User: What chemical problem does this site on a bacterial HEPN domain-containing protein pose for an 82-residue minibinder?

Target: MRDETLEWIQKAEGDFASATREIRARKNRNEDSACFHCQQCIEKYLKAMLVEKNIQFPKTHDLGILLDLLLKSSADMEIFRDGMALLTDYAVVFRYPGESATKEQSRESYLKCIEIRASIRDKLKLS

Starting binder: NEEEELYRALEKLRRKSPELYEELVRAIRENVEGGKSNAQFAKLMIVLGNVYYDIDDDEIHRAVSRLIEKADEHQAARLAAQ

Here is the predicted structure of the unmutated complex.
């Protein structure tokens, strides 16, 4: 595995840990932060896959764009498109005044993050 | 001590939600016995996350937090070895 691929994975795991810390908070849980870190975790895992496959990718937070680049070599990942769209959408909900992620949105983001992370780790032969 | 706190929390969880308790015990057992695959880790983390979202109890949350920390340490060690 390339050193850059491992670096992306380690950064992604940092975001997974941050999302998990937010979920553990009983009071003052930051639902926006949980959604953000879930999206960041999957973004960095997708970039790890792209680097390992030597595929160039743009600077983007849209997981669908990164997914499109991977489908030629990993067509089975299309099953995650809706979850990746959800993660992308919920990660930006807090950008507008008066709007915050709901508890339901952060829960959904976290569960999707766990599921997609597991699949990407298998594809990277991580265990 | 931590072991006594974990036992108490699990017994309280069993009373509050027998279904979540059974899922948690199963996920822990499978994670230990089943070679600790990404799928089994995901199942464990999903159950632990559902405890945080569905159960409003400080003692249970602290015990689950310790379980998550131990699970994360194991995954990090495997990543570093690869």
């Amino acid at each position: 595995m390339r050193d850059e691929t491992l670096e992306w994975i380690q950064k992604a795991e940092g975001d997974f840990a941050s999302a998990t810390r937010e979920i553990r908070a009983r009071k003052n849980r930051n639902e926006d932060s949980a959604c953000f870190h879930c999206q960041q975790c999957i973004e960095k895992y997708l970039k790890a896959m792209l680097v390992e496959k030597n595929i160039q990718f743009p600077k983007t937070h849209d997981l669908g764009i990164l997914l499109d680049l991977l489908l030629k070599s990993s067509a089975d990942m299309e099953i995650f498109r809706d979850g990746m769209a959800l993660l992308t959408d919920y990660a930006v909900v807090f950008r507008y005044p008066g709007e915050s992620a709901t508890k339901e949105q952060s829960r959904e983001s976290y569960l999707k993050c766990i599921e997609i992370r597991a699949s990407i780790r298998d594809k990277l032969k991580l265990s | 001590n931590e072991e006594e706190e974990l036992y108490r929390a699990l017994e309280k969880l069993r009373r509050k939600s027998p279904e979540l308790y059974e899922e948690l015990v199963r996920a822990i057992r499978e994670n230990v016995e089943g070679g600790k695959s990404n799928a089994q880790f995901a199942k464990l983390m999903i159950v632990l996350g559902n405890v945080y979202y569905d159960i409003d109890d400080d003692e249970i949350h602290r015990a689950v937090s310790r379980l998550i920390e131990k699970a994360d340490e194991h995954q990090a060690a495997r990543l570093a070895a690869q």

Model: The binder has to cover nonpolar side chains, including target F16, I23 and I114, while accommodating the positive charges of target R24, R26 and R107. It meets this mostly helical surface with its third and fourth helices and the loop between them. All structures and binding outcomes here are computed rather than measured.

User: In the first trial, is the binder variant N38->T/F41->Y/D54->S/E69->I predicted to strengthen or weaken binding?

Model: It is predicted to weaken it greatly. In the starting binder, N38 hydrogen-bonds to target R121, D122 and the L126 backbone, and F41 rests against target F16 and R117. Binder D54 and E69 form salt bridges with target R107 and R24, respectively. The variant has no reliable bound structure. Removing two acids plausibly hurts, but the blame cannot be divided, and the start remains the current lead.

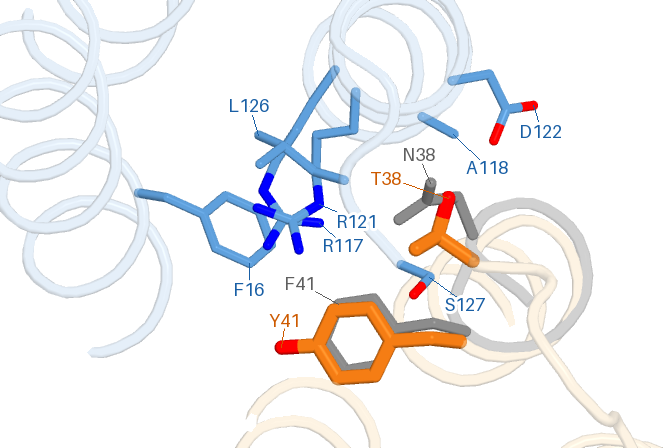
N38->T/F41->Y is overlaid on the earlier pose near target F16, R121 and D122, with old side chains gray, new ones orange and target residues blue. These views use one predicted model apiece and draw its polar contacts as dashes; the description keeps to bonds found in a majority of the models.

User: What's the verdict on D56->V?

Model: Very unfavourable, with much weaker predicted binding. Binder D56 sits in the connecting loop and pairs with target R26. Valine has no charge to offer that arginine, which may be why the variant cannot be placed with confidence.

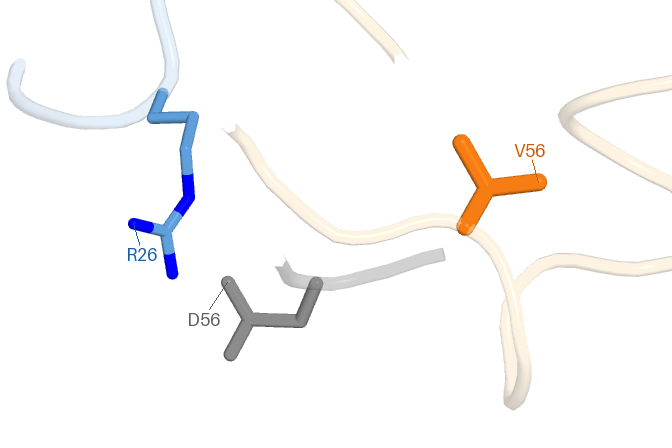
D56->V is overlaid on the earlier pose beside target R26.

User: With N50->E, is binding tightened or loosened?

Model: Loosened sharply, by the look of the prediction. Binder N50, on helix 3, hydrogen-bonds to target R107. An acid might seem a natural partner, but no dependable pose emerges. Glutamate may be too long here, or may repel nearby binder D54.

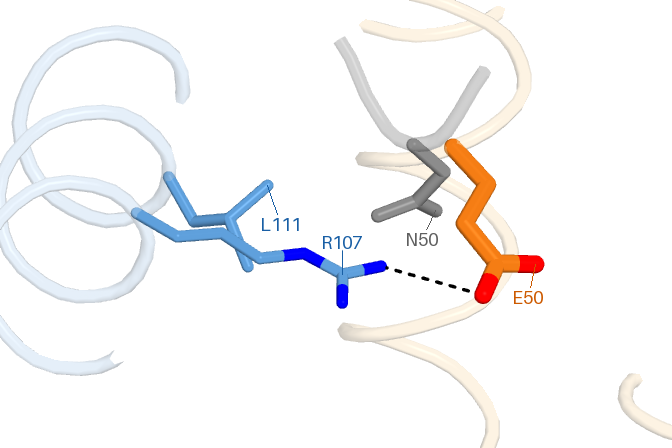
N50->E is shown with target R107 and L111.

User: Is binding enhanced by L79->Y?

Model: Yes, predicted binding is greatly enhanced, and this variant becomes the current lead. Binder L79, on helix 4, touches target I9, whereas the tyrosine finds no lasting partner. Binder Y53 gains contact with target R29, while binder I68 and R78 lose their hold on target T20 and S127. These contacts do not explain so large a gain.

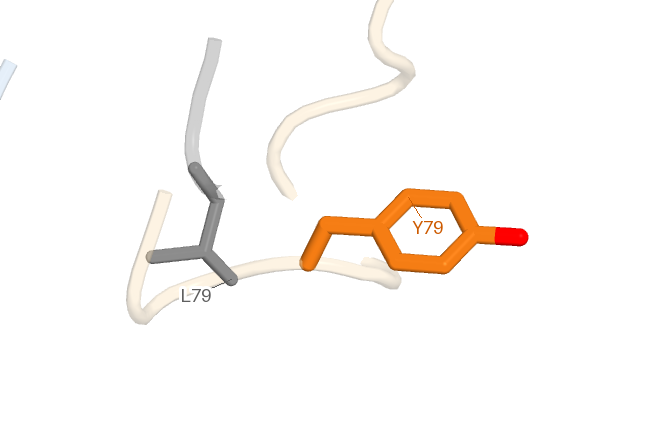
L79->Y is shown with the old binder overlaid on the new pose and no target residue close enough to draw.

User: With N38->Y/G49->N/D58->A/A77->L, does the binder become more or less sticky toward the target?

Model: Much less sticky, as modelled, with no trustworthy bound arrangement. The edits replace the hydrogen-bonding amide of N38, add bulk where G49 grazes target I23 and Y110, and trim D58, which lies against target R26. Binder A77 has no regular partner. Lost polar contacts and crowding are both plausible causes.

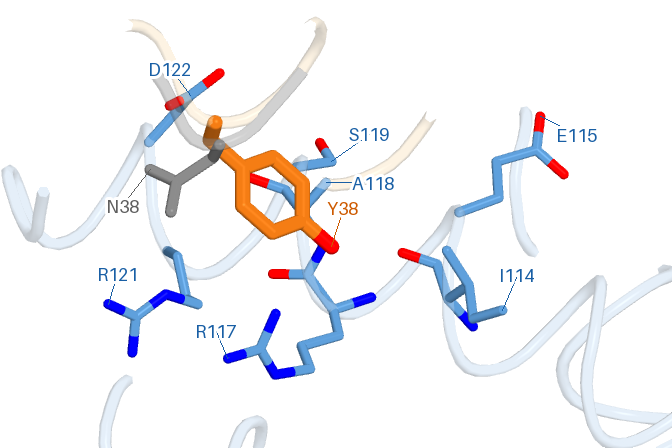
N38->Y is overlaid on the earlier pose near target A118, R121 and D122.

User: How does Y52->L affect the binder's recognition of the target?

Model: Predicted recognition improves, so L52 joins Y79 in the current lead. Both side chains reach from helix 3 to target I23 and R24. Elsewhere, binder Y53, H61 and I68 gain packing against target S106, R26 and R24, respectively, while binder D58 loses its packing against target R26. The smaller leucine may let its neighbours settle closer.

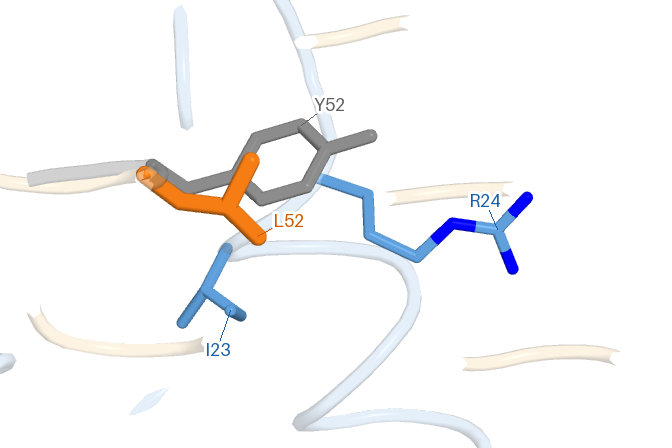
Y52->L is shown with target I23 and R24.

User: Is Y79->R predicted to strengthen or weaken binding?

Model: It is predicted to weaken it greatly. In the current lead, Y79 now nestles against target I9, Q10 and L126. Arginine instead makes a salt bridge with target D122, and binder N38, F41 and E69 lose packing against target R121, F16 and R24. The new charge pair apparently cannot repay the lost packing.

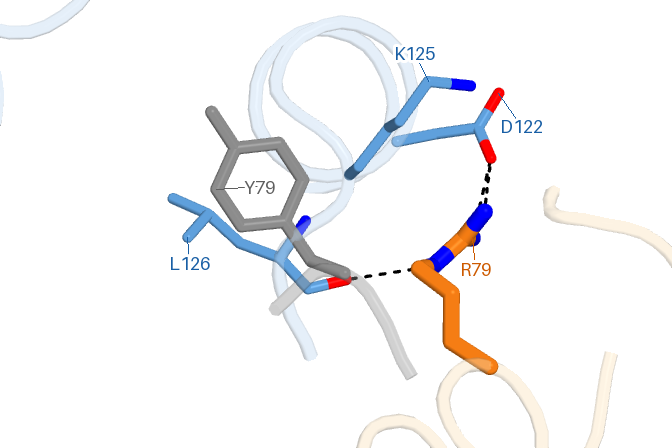
Y79->R is shown near target D122, K125 and L126, with the old binder overlaid on the new pose.

User: What's the verdict on E69->D?

Model: Neutral, with predicted binding about unchanged, so the edit is not kept. The shorter acid on helix 4 retains the salt bridge to target R24 but no longer lies along it. Binder S65 gains a backbone hydrogen bond with that arginine, while binder Q75 loses its bond to target R117. Either acid seems adequate.

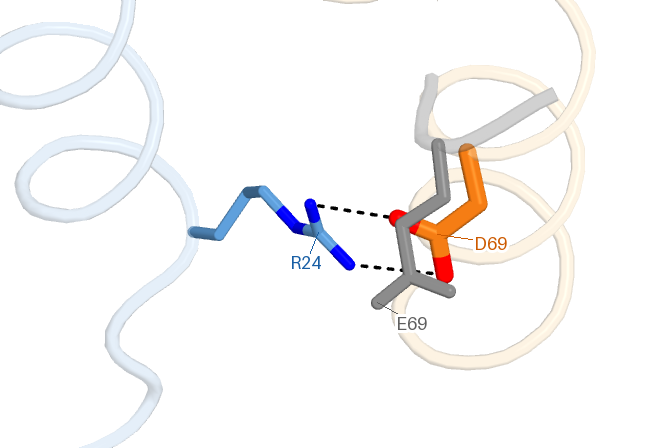
E69->D is shown with target R24.

User: With R78->V, is binding tightened or loosened?

Model: Seemingly neither, according to the prediction, and the current lead stands. Binder R78, late in helix 4, only brushes target S127. Valine sits more snugly against it, but contact with the target's last residue appears to add little alone.

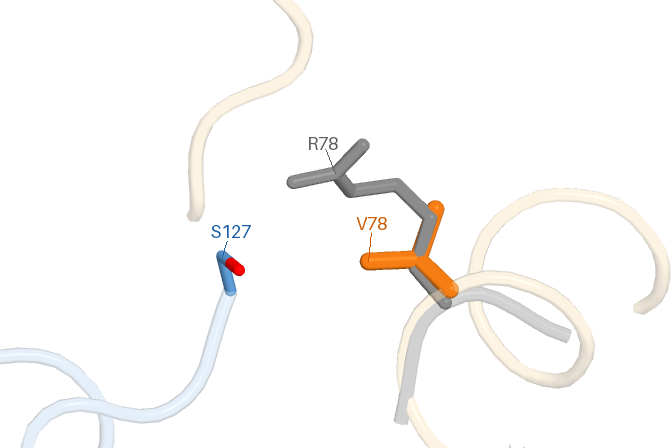
R78->V is shown with target S127.

User: Is binding enhanced by F41->I/A42->S/E69->D/Q82->R?

Model: No, it is predicted to be diminished. Isoleucine gives up the contact between F41 and target F16, and arginine loses the hydrogen bond from the binder's terminal Q82 to target S127. Binder S42, like alanine, only skims target I114 and A118, while D69 keeps its salt bridge. Binder Y53 gains contact with target Y110. Since E69->D is neutral alone, suspicion falls on the other edits or the combination.

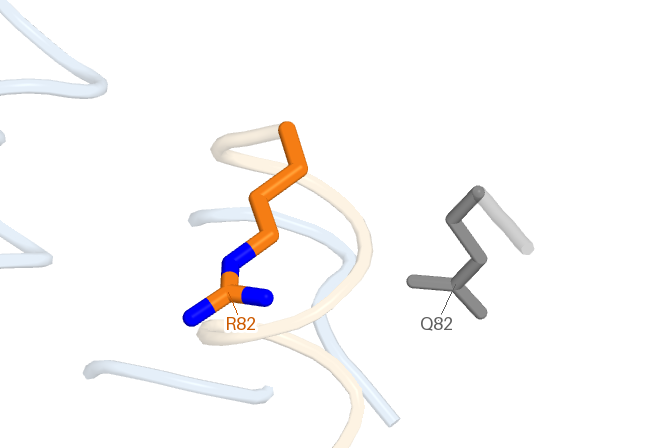
Q82->R is shown with the old binder overlaid on the new pose and no target residue within drawing range.

User: With F41->E/E69->D/R78->V/Y79->L, does the binder become more or less sticky?

Model: It is predicted to become stickier, and all four edits pass into the current lead. Binder V78 lies against target L126 and S127, and the restored L79 touches target I9 and L126, though not Q10. Binder D69 still pairs with target R24, while E41 gives up target F16. Binder Q75 moves its hydrogen bond from target R117 to R121, which binder N38 releases.

Valine and leucine may fit the target's tail well together, but no single edit can take the credit. E69->D and R78->V are each neutral alone, and tyrosine beats leucine at 79 in the starting binder, so context seems to matter.

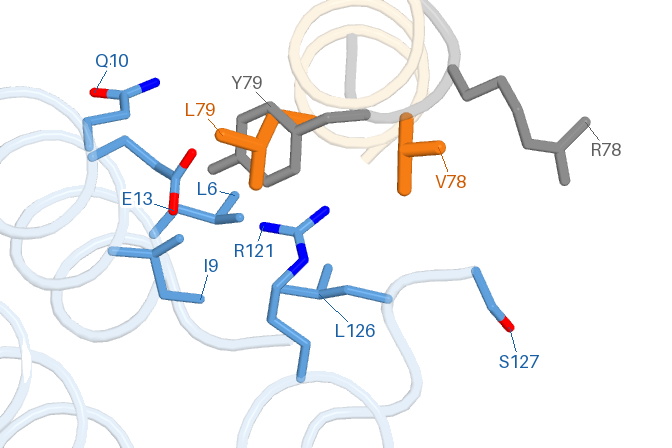
Y79->L/R78->V is shown with target residues including I9, L126 and S127.

User: What effect does H61->Q have on recognition of the target?

Model: Predicted recognition suffers. Binder H61, on helix 4, both leans against target R26 and hydrogen-bonds to it. Glutamine stays in contact but loses the bond, suggesting that the rigid ring positions an acceptor better than the flexible amide does.

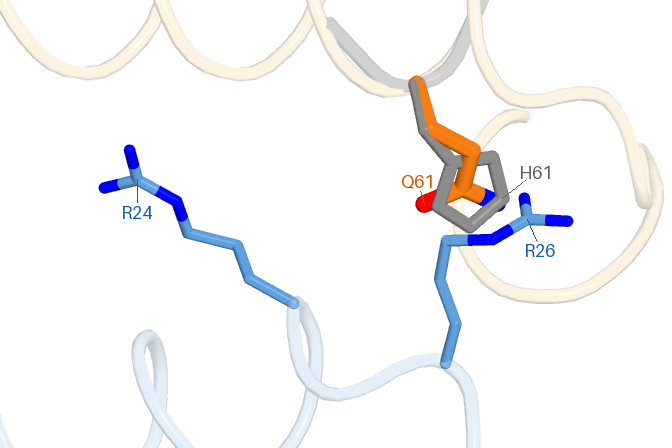
H61->Q is shown with target R24 and R26.

User: Is Y53->L/D54->H/D56->S/L79->V predicted to strengthen or weaken binding?

Model: It is predicted to weaken it severely. Binder Y53, on helix 3, sits among target I23, R29, K103, S106, R107 and Y110, combining packing with hydrogen bonds. Leucine reaches only target R107. Binder H54 loses the salt bridge to that arginine, S56 trades the bridge to target R26 for a backbone hydrogen bond, and V79 keeps target I9 but not L126.

Binder N50 and L52 also let go of target R107 and I23, although binder N38 regains its bond to target R121. Losing the tyrosine is probably costly, but this trial does not isolate it.

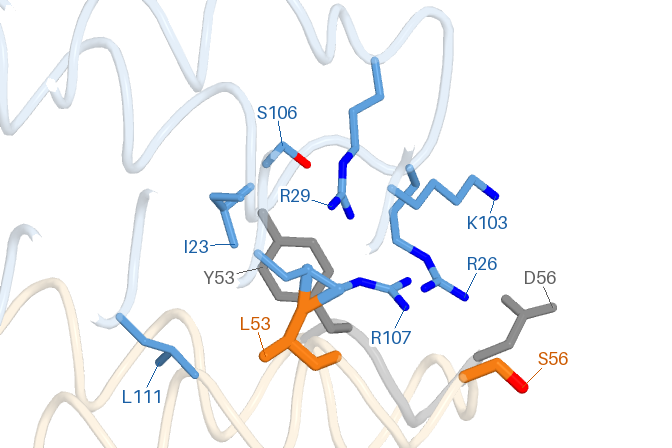
Y53->L/D56->S is shown with target residues including I23, R26, S106 and R107.

User: What's the verdict on D56->W?

Model: Very unfavourable, with far weaker predicted binding and no convincing placement on the target. Tryptophan, like valine, removes the charge that pairs with target R26. Similar results from such different sizes suggest that the loop needs its aspartate, for charge or perhaps for shape.

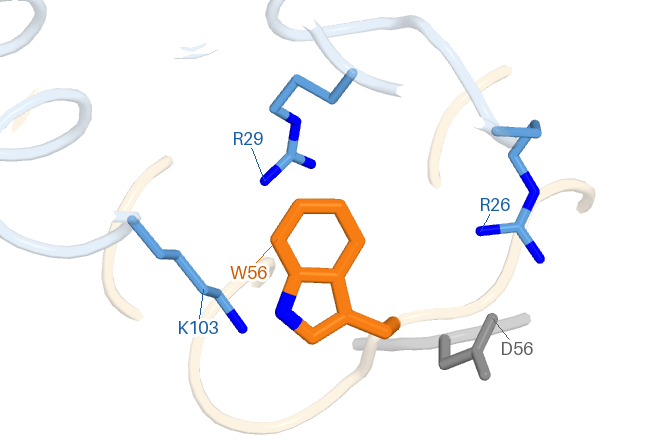
D56->W is overlaid on the earlier pose near target R26, R29 and K103.

User: With A42->R, is binding tightened or loosened?

Model: Greatly loosened, as modelled, and the bound structure is uncertain. Binder A42, on helix 3, makes only glancing contact with target I114 and A118. A long, charged side chain probably has too little room against that nonpolar surface, so light contact need not mean free space.

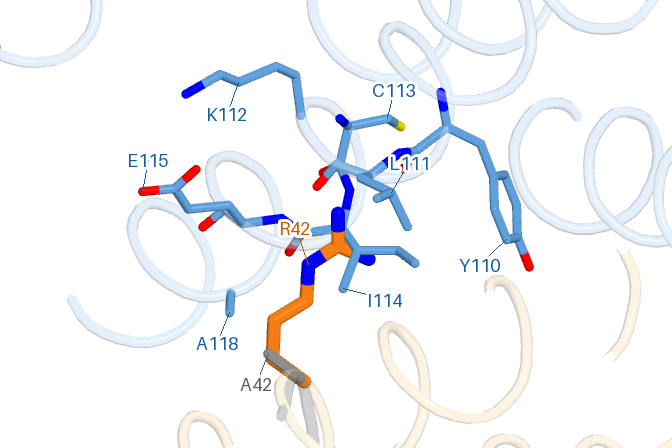
A42->R is overlaid on the earlier pose near target L111, I114 and A118.

User: Is binding enhanced by R15->E?

Model: No, predicted binding is essentially unaltered, and the edit is not kept. This position lies on binder helix 1, where neither side chain keeps contact with the target, which probably explains why reversing the charge matters so little.

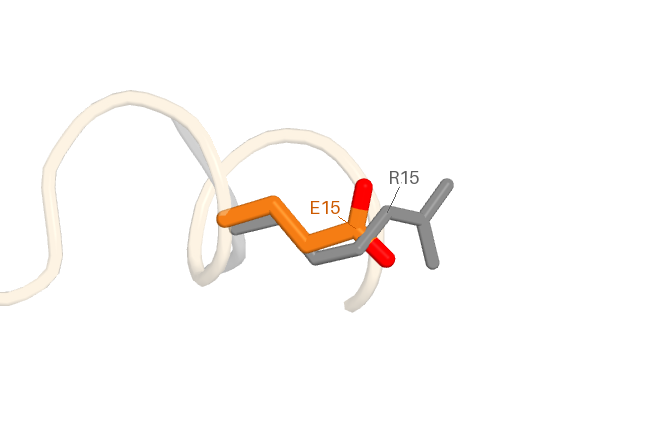
R15->E is shown with no target residue near enough to draw.

User: Which design comes out best overall?

Model: The current lead, which differs from the start by F41->E/Y52->L/E69->D/R78->V. It is predicted to bind far better than the start, and its interface is modelled with confidence.

Final binder: NEEEELYRALEKLRRKSPELYEELVRAIRENVEGGKSNAQEAKLMIVLGNVLYDIDDDEIHRAVSRLIDKADEHQAAVLAAQ

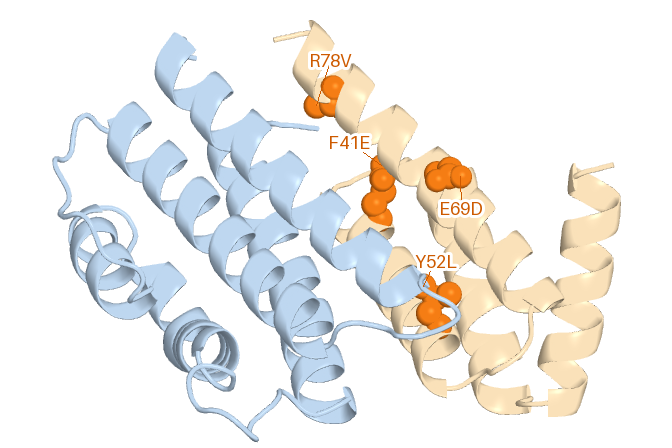
The final complex has the target in pale blue and the binder in pale orange, with side chains that differ from the start as orange spheres.

User: What does this target want from a binder?

Model: The predictions favour nonpolar packing alongside well-placed partners for the target's arginines. Binder M45 and I46 cover target F16, L111 and I114, though no trial varies them. Leucine is preferred over tyrosine at binder position 52, beside the extensive ring contacts and hydrogen bonds of Y53. Near the target's tail, binder N38 supplies hydrogen bonds, while V78 and L79 supply packing. Tyrosine also serves at 79, depending on context.

Among the arginines, target R26 is best met by binder D56 and H61, target R107 by binder N50 and D54, and target R24 by either acid at binder position 69. On the binder, the predictions argue against hydrophobic replacements at 56, arginine at 42 or 79, glutamine at 61, and glutamate at 50, even though that position faces a positive charge.